Nanobody substitutions against the PhoH2 PINc domain

The target was the PINc domain of PhoH2 from Mycolicibacterium smegmatis. Its site comprised strand residues together with neighboring helices and loops.

Target sequence: RTYVLDTSVLLSDPWACTRFAEHEVVVPLVVISELEAKRHHHELGWFARQALRMFDDMRLEHGRLDQPVPVGTQGGTLHVELNHSDPSVLPAGFRNDSNDARILTVAANLAAEGKHVTLVSKDIPLRV

Starting nanobody (VHH): DVQLVESGGGLVQPGGSLRLSCAASGRTSSLNAMGWFRQAPGKEREFIGAIELPGGDNYYALSEYGRFTISRDNSKNTLYLQMNSLRPEDTAVYYCAADTGGHTEDVDKYEYWGQGTLVTVSS

Here is the predicted structure of the unmutated complex.
Amino acid sequence: RTYVLDTSVLLSDPWACTRFAEHEVVVPLVVISELEAKRHHHELGWFARQALRMFDDMRLEHGRLDQPVPVGTQGGTLHVELNHSDPSVLPAGFRNDSNDARILTVAANLAAEGKHVTLVSKDIPLRV
Amino acid sequence: DVQLVESGGGLVQPGGSLRLSCAASGRTSSLNAMGWFRQAPGKEREFIGAIELPGGDNYYALSEYGRFTISRDNSKNTLYLQMNSLRPEDTAVYYCAADTGGHTEDVDKYEYWGQGTLVTVSS
């Protein structure tokens, strides 16, 4: 299976990409941009910096992240998806340039390639 | 044992919205996942989305992302499915399911099922 992570998952668990066993994990490029935007956030900054550090460490170890790299201990892979610009795969009623739309575009393009795609989100607001 | 009861189904016009509820009762503390499935006439039961109960991660089938939202009210042990921009092809019986093993997408692994609630989208 292929799991596409949104930003909220990484802000709640920076190492979430290791939790998907033998499956493929895809992080859209827009998610990296959102993590960068949170780097100095009062409450979320630590989580954003840990996630970005993990990606930087992986990039140094493997050279590039736009190709699958191993994660976890069960044969799983991770890559950052740079191709997400073709909105024609989206339903006609879905119209915006929001980050959510860009994440959906990545997932839809992967599904058009024949992958079984599941979107992973944590829509719960701030912790109390 | 756990009992699941769906409600909120009915007839709605294309473009409309509905909110389905699934009330869970019994030994609900052992549940690790709850999800929504649907079955249209002549089709196999289809995954819509699920939530992991100890973490709160939501898992969505791609085709429903952006139109449907899963949520939970912990104080009532109730799972919700908010459906927006409904289309005639959304006509189906909608089922709530729950699992103690934390399985999310695999229909064959869900242990508890409701009886379903019918949603009809027609002009």

Numbering ran sequentially along each chain, without an antibody scheme. The target's strands contributed Tyr3 and Val117 through Ser121, its helices included Arg19, Leu104 and Ala107, and its loops included Arg1, Phe20, Lys122 and Asp123. All structures and effects on binding were computed, and none was measured.

Candidate 1. Threonine in place of Asp57, in the binder's CDR2, made no appreciable difference to the calculation. Neither this candidate nor the starting nanobody could be placed reliably on the target, so there were no contacts to compare. The starting design remained the running best.

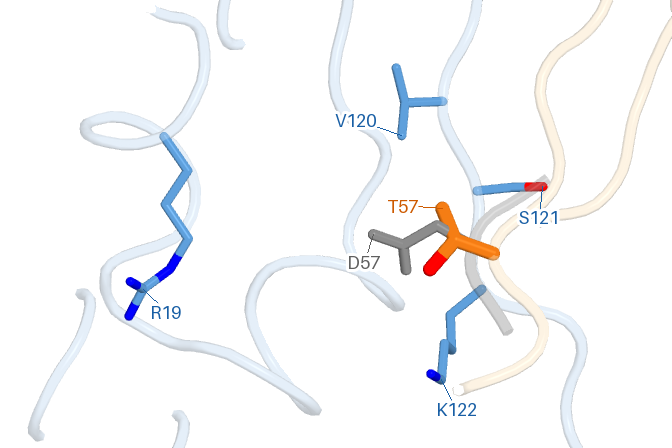
Threonine (orange) in place of binder Asp57 (gray), with target Arg19, Val120, Ser121 and Lys122 (blue). Each close-up shows one of several predicted models, with close polar atoms joined by dashes; the text goes by what most predictions agree on, which may be fewer bonds.

Candidate 2. Tyrosine in place of Gly56, also in CDR2, was favored by the calculation and carried forward. The nanobody now had a defined placement, although the tyrosine only grazed target Ser121, Lys122 and Asp123. Such light contact hardly explained the gain; replacing a flexible glycine may have steadied the loop.

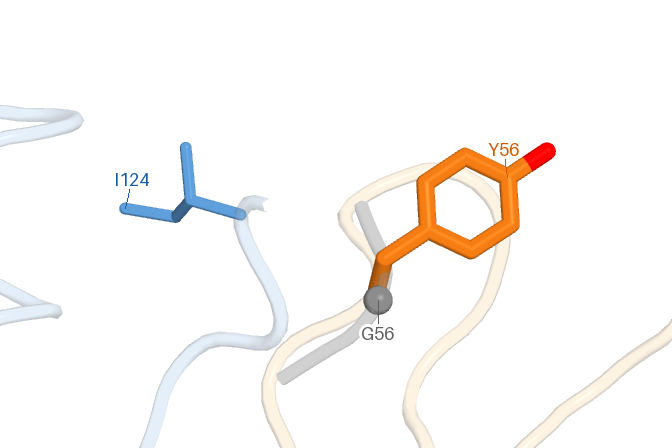
Tyrosine in place of binder Gly56, with target Ile124.

Candidate 3. Tyrosine in place of Gly55 and isoleucine in place of Asn58, both in CDR2, came with aspartate in place of Glu105 in CDR3. The modelled interface improved, and all three were kept. Tyr55 retained a backbone hydrogen bond to target Lys122 and added packing against Arg19. Ile58 preserved backbone pairing with target Ser121 and reached Asp123. Asp105 kept the salt bridge to target Arg1 and hydrogen bond to Thr118 but lost the bond to Tyr3, while binder Asp106 lost its Arg1 salt bridge. Added packing may have helped, but no single substitution could be credited.

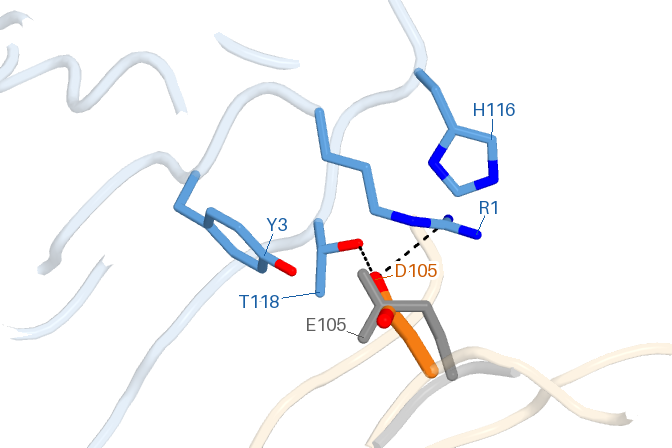
Aspartate in place of binder Glu105, with target Arg1, Tyr3, His116 and Thr118.

Candidate 4. Glycine in place of Tyr56, a reversion, was computed to be neutral, and the running best kept its tyrosine. Either residue merely brushed the target around Lys122. Binder Tyr65 gained packing with target Asp100, while binder Tyr59 and Asp105 lost packing with target Phe20 and Arg1, respectively. The ring appeared dispensable in this background.

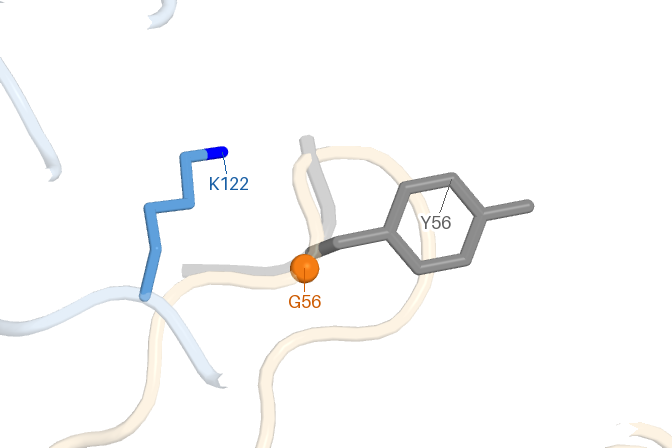
Glycine in place of binder Tyr56, with target Lys122.

Candidate 5. With arginine in place of Gly102 in CDR3, the modelled interface improved, giving a new running best. Glycine had made no lasting contact, whereas arginine hydrogen-bonded to the backbone of target Arg19. That bond may have outweighed the cost of bringing two positive side chains together.

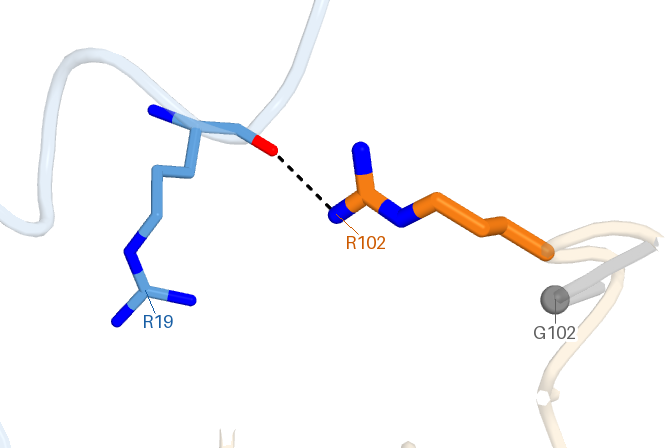
Arginine in place of binder Gly102, with target Arg19.

Candidate 6. Tryptophan in place of Tyr55, methionine in place of Tyr59 in CDR2, and tyrosine in place of Asp105 were together strongly disfavored and discarded. The nanobody shifted. Trp55 added packing with target Asp13, but Met59 held only Thr118 and Val120, losing the aromatic partners Tyr3 and Phe20. Tyr105 contacted target Tyr3, Arg19 and Phe20 without the Arg1 salt bridge, and binder Asp57 lost its bridge to Arg19. Lost charge pairing and ring packing were both plausible causes.

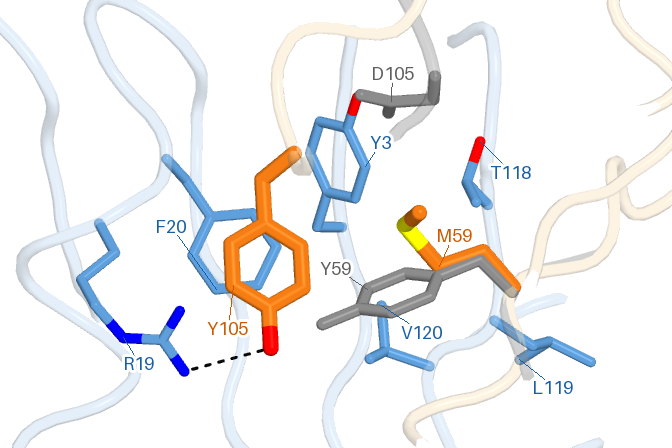
Tyrosine in place of binder Asp105 and methionine in place of Tyr59, with the old binder overlaid on the new pose beside target Tyr3, Arg19, Phe20, Thr118 and Val120.

Candidate 7. Glycine in place of Tyr56, now alongside Arg102, was slightly disfavored and not kept. Where tyrosine had made only glancing contact, glycine formed a backbone hydrogen bond with target Asp123, and binder Arg72 and Asn74 reached target Pro125 and Arg127. These gains did not explain the small decline.

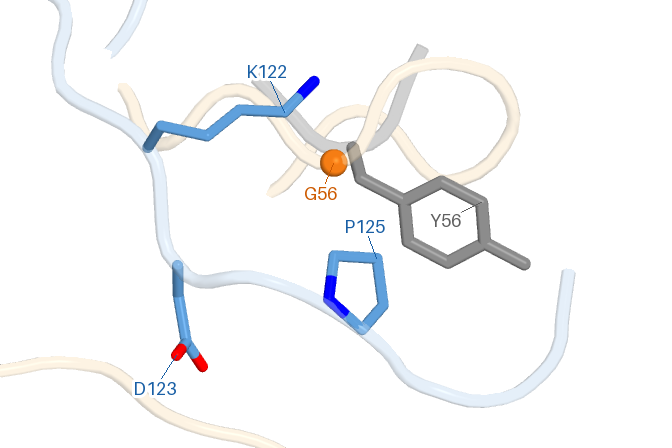
Glycine in place of binder Tyr56, with target Lys122, Asp123 and Pro125.

Candidate 8. Tyrosine in place of Asp105, alone, was computed to be highly unfavorable and was dropped. The nanobody no longer had a reliable placement. Aspartate had paired with target Arg1 and hydrogen-bonded to Tyr3 and Thr118, an arrangement that a bulky, neutral ring presumably could not reproduce.

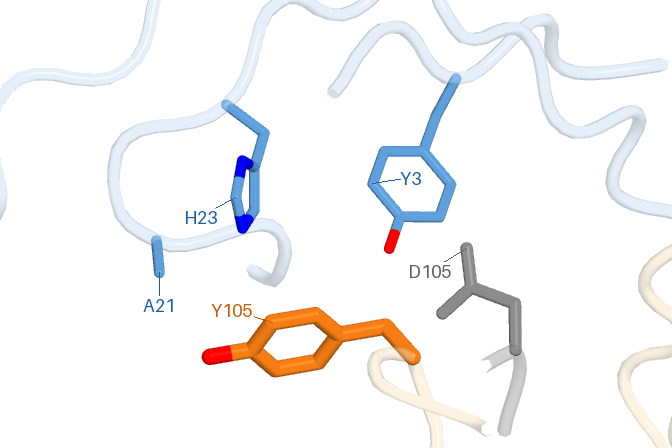
Tyrosine in place of binder Asp105, with the old binder overlaid on the new pose beside target Tyr3, Ala21 and His23.

Candidate 9. Glutamate in place of Asp106 in CDR3 came out level with the running best, which stood. The longer acid exchanged a salt bridge with target Arg1 for a faint contact. Gains elsewhere, including backbone pairing between binder Tyr56 and target Asp123, may have compensated.

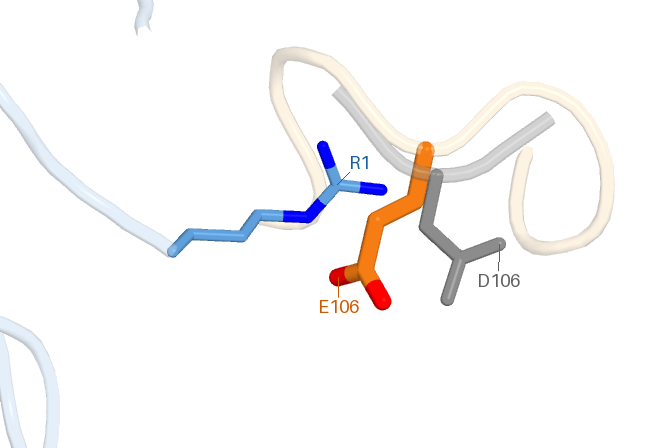
Glutamate in place of binder Asp106, with target Arg1.

Candidate 10. Valine in place of Ile58 was combined with serine in place of Gly101 and proline in place of Asp105, the latter two in CDR3. The modelled interface deteriorated sharply, and none was retained. Val58 maintained backbone pairing with target Ser121, and position 101 stayed without steady contact. Pro105 only skimmed target Tyr3, lacking aspartate's salt bridge and hydrogen bonds. That loss was the likeliest cause, though proline was not tested alone.

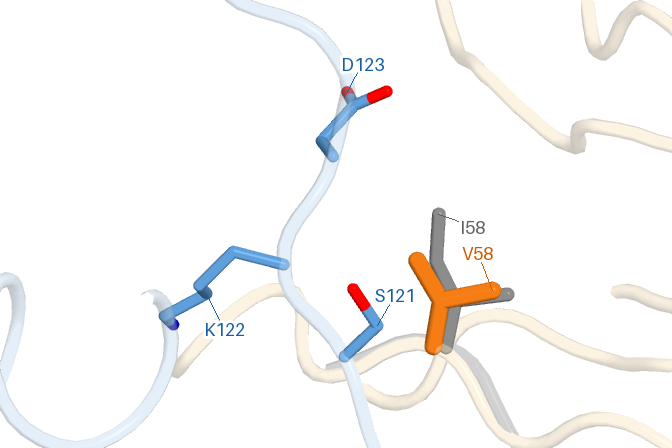
Valine in place of binder Ile58, with target Ser121, Lys122 and Asp123.

Candidate 11. Aspartate in place of Tyr56 was disfavored by the calculation and set aside. It rested against target Pro125 instead of brushing Ser121 and Lys122, and binder Arg102 was no longer near target Arg19. An acid might be unwelcome in the vicinity of target Asp123, but the contacts gave no clear explanation.

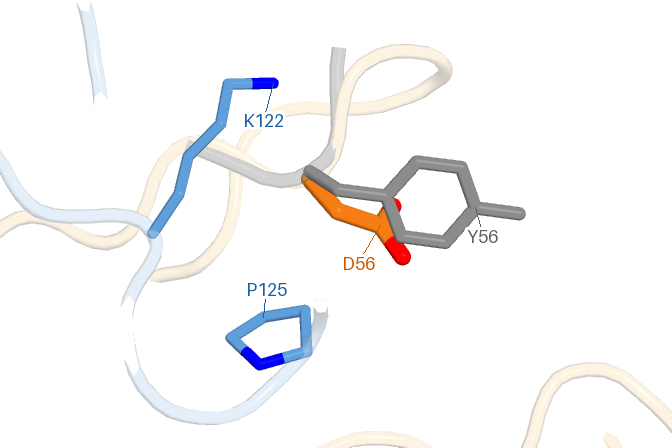
Aspartate in place of binder Tyr56, with target Lys122 and Pro125.

Candidate 12. Valine in place of Ile58, on its own, was computed to be unfavorable, so isoleucine stayed. Backbone pairing with target Ser121 survived, but binder Asp105 lost its hydrogen bonds to target Tyr3 and Thr118. The smaller side chain may have acted indirectly, by altering how the nanobody sat.

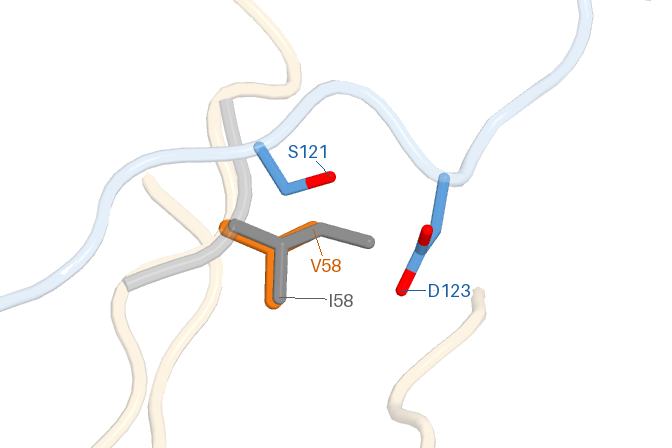
Valine in place of binder Ile58, with target Ser121 and Asp123.

Candidate 13. Aspartate in place of Glu52 in CDR2 was favored and entered the running best. Glutamate had scarcely reached target Arg19, and aspartate made no persistent contact, but binder Asp105 gained packing against target Thr118. The benefit was probably indirect, perhaps from a better fit of the shorter acid within the binder.

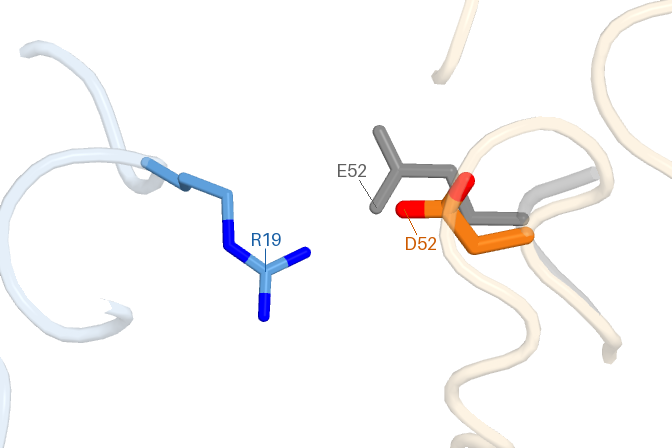
Aspartate in place of binder Glu52, with target Arg19.

Candidate 14. With valine in place of Tyr59, the modelled interface deteriorated severely, and the running best was unchanged. Tyrosine had lain against target Tyr3, Phe20, Thr118 and Val120; with valine, no dependable placement emerged. A short, branched side chain probably could not span this patch.

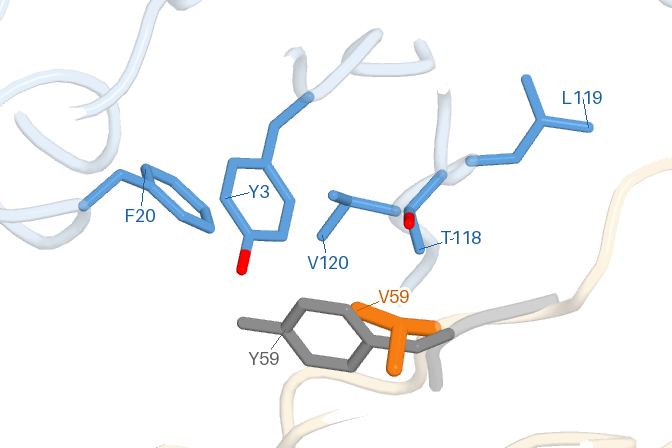
Valine in place of binder Tyr59, with target Tyr3, Phe20, Thr118, Leu119 and Val120.

Candidate 15. Tyrosine in place of Asp105, now with Asp52 present, was again strongly disfavored and rejected. The nanobody moved, and tyrosine contacted target Tyr3, Arg19 and Phe20, abandoning Arg1 and Thr118. Binder Tyr55 and Asp57 also lost their bonds to target Lys122. New contacts, including a salt bridge from binder Asp52 to target Arg19, apparently could not compensate.

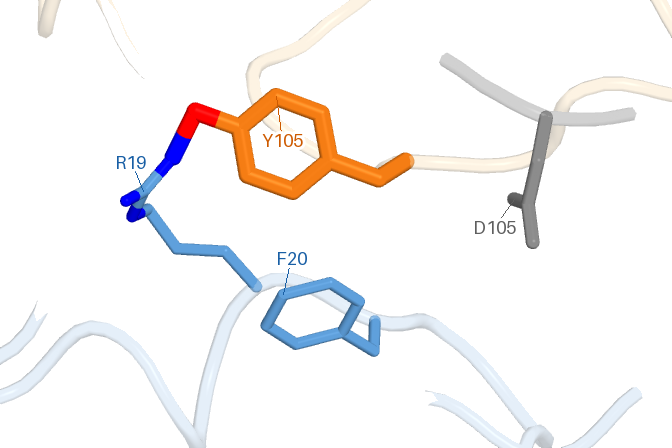
Tyrosine in place of binder Asp105, with the old binder overlaid on the new pose beside target Arg19 and Phe20.

Candidate 16. Glutamine in place of Asp106 was neither favored nor disfavored, and aspartate remained. The neutral amide still lay against target Arg1 but lost the salt bridge. As with glutamate, this suggested that the bridge was expendable, perhaps because binder Asp105 already paired with that arginine.

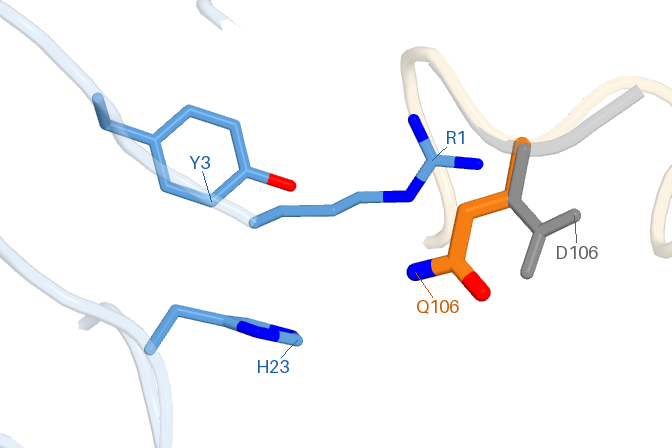
Glutamine in place of binder Asp106, with target Arg1, Tyr3 and His23.

Candidate 17. Valine in place of Ile58, repeated with Asp52 present, was computed to be roughly neutral and was not adopted. Backbone pairing with target Ser121 persisted. Binder Asp105 lost packing against target Thr118 but this time kept its hydrogen bonds, which may explain the milder outcome.

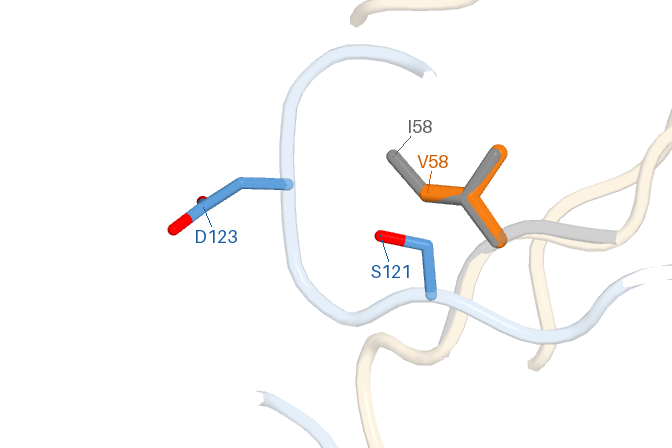
Valine in place of binder Ile58, with target Ser121 and Asp123.

Candidate 18. Glutamine in place of Arg102 made the modelled interface deteriorate, so arginine was retained. Glutamine removed the like-charge approach to target Arg19 but found no stable partner. Binder Asp105 lost packing with target Arg1 and Thr118, and binder Asp106 lost its salt bridge, suggesting that arginine helped position CDR3.

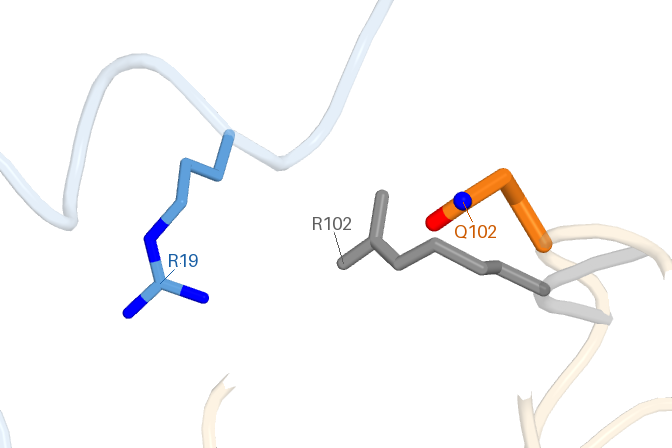
Glutamine in place of binder Arg102, with target Arg19.

The overall best was candidate 13, carrying Asp52, Tyr55, Tyr56, Ile58, Arg102 and Asp105. The calculation favored it by a wide margin over the start, and its interface was predicted with confidence.

Final sequence: DVQLVESGGGLVQPGGSLRLSCAASGRTSSLNAMGWFRQAPGKEREFIGAIDLPYYDIYYALSEYGRFTISRDNSKNTLYLQMNSLRPEDTAVYYCAADTGRHTDDVDKYEYWGQGTLVTVSS

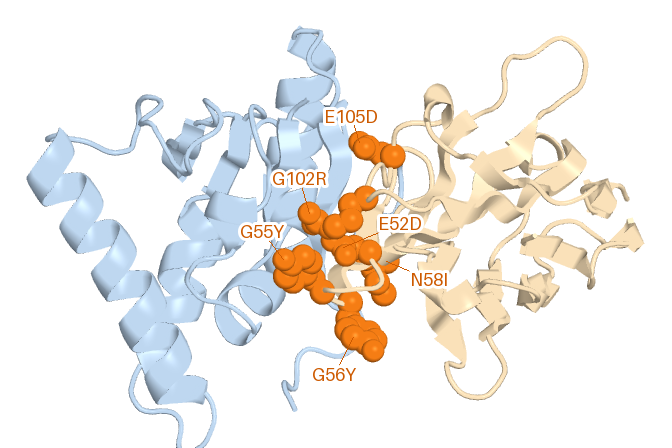
The final complex, with the target pale blue, the binder pale orange and side chains differing from the start as orange spheres.

The predictions favored a binder that paired its backbone with the target's strand, through Ile58 to target Ser121 and Tyr60 to target Leu119. The clearest side-chain preferences were an aromatic ring at binder position 59, covering target Tyr3, Phe20, Thr118 and Val120, and an acid at 105, engaging target Arg1, Tyr3 and Thr118. Binder Tyr55 and Asp57 met the basic target residues Arg19 and Lys122, while framework Leu62 and Tyr65 covered the hydrophobic target surface of Leu104, Ala107, Val117 and Leu119, although these contributions were not isolated.

Less directly, the calculation preferred a short acid at binder position 52 and arginine at 102, with tyrosine at 56 and isoleucine at 58 mattering only in some backgrounds. Position 106 tolerated glutamate or glutamine. The predictions argued against aspartate at 56, glutamine at 102 and, above all, shrinking Tyr59 to valine or exchanging the acid at 105 for a bulky, neutral ring.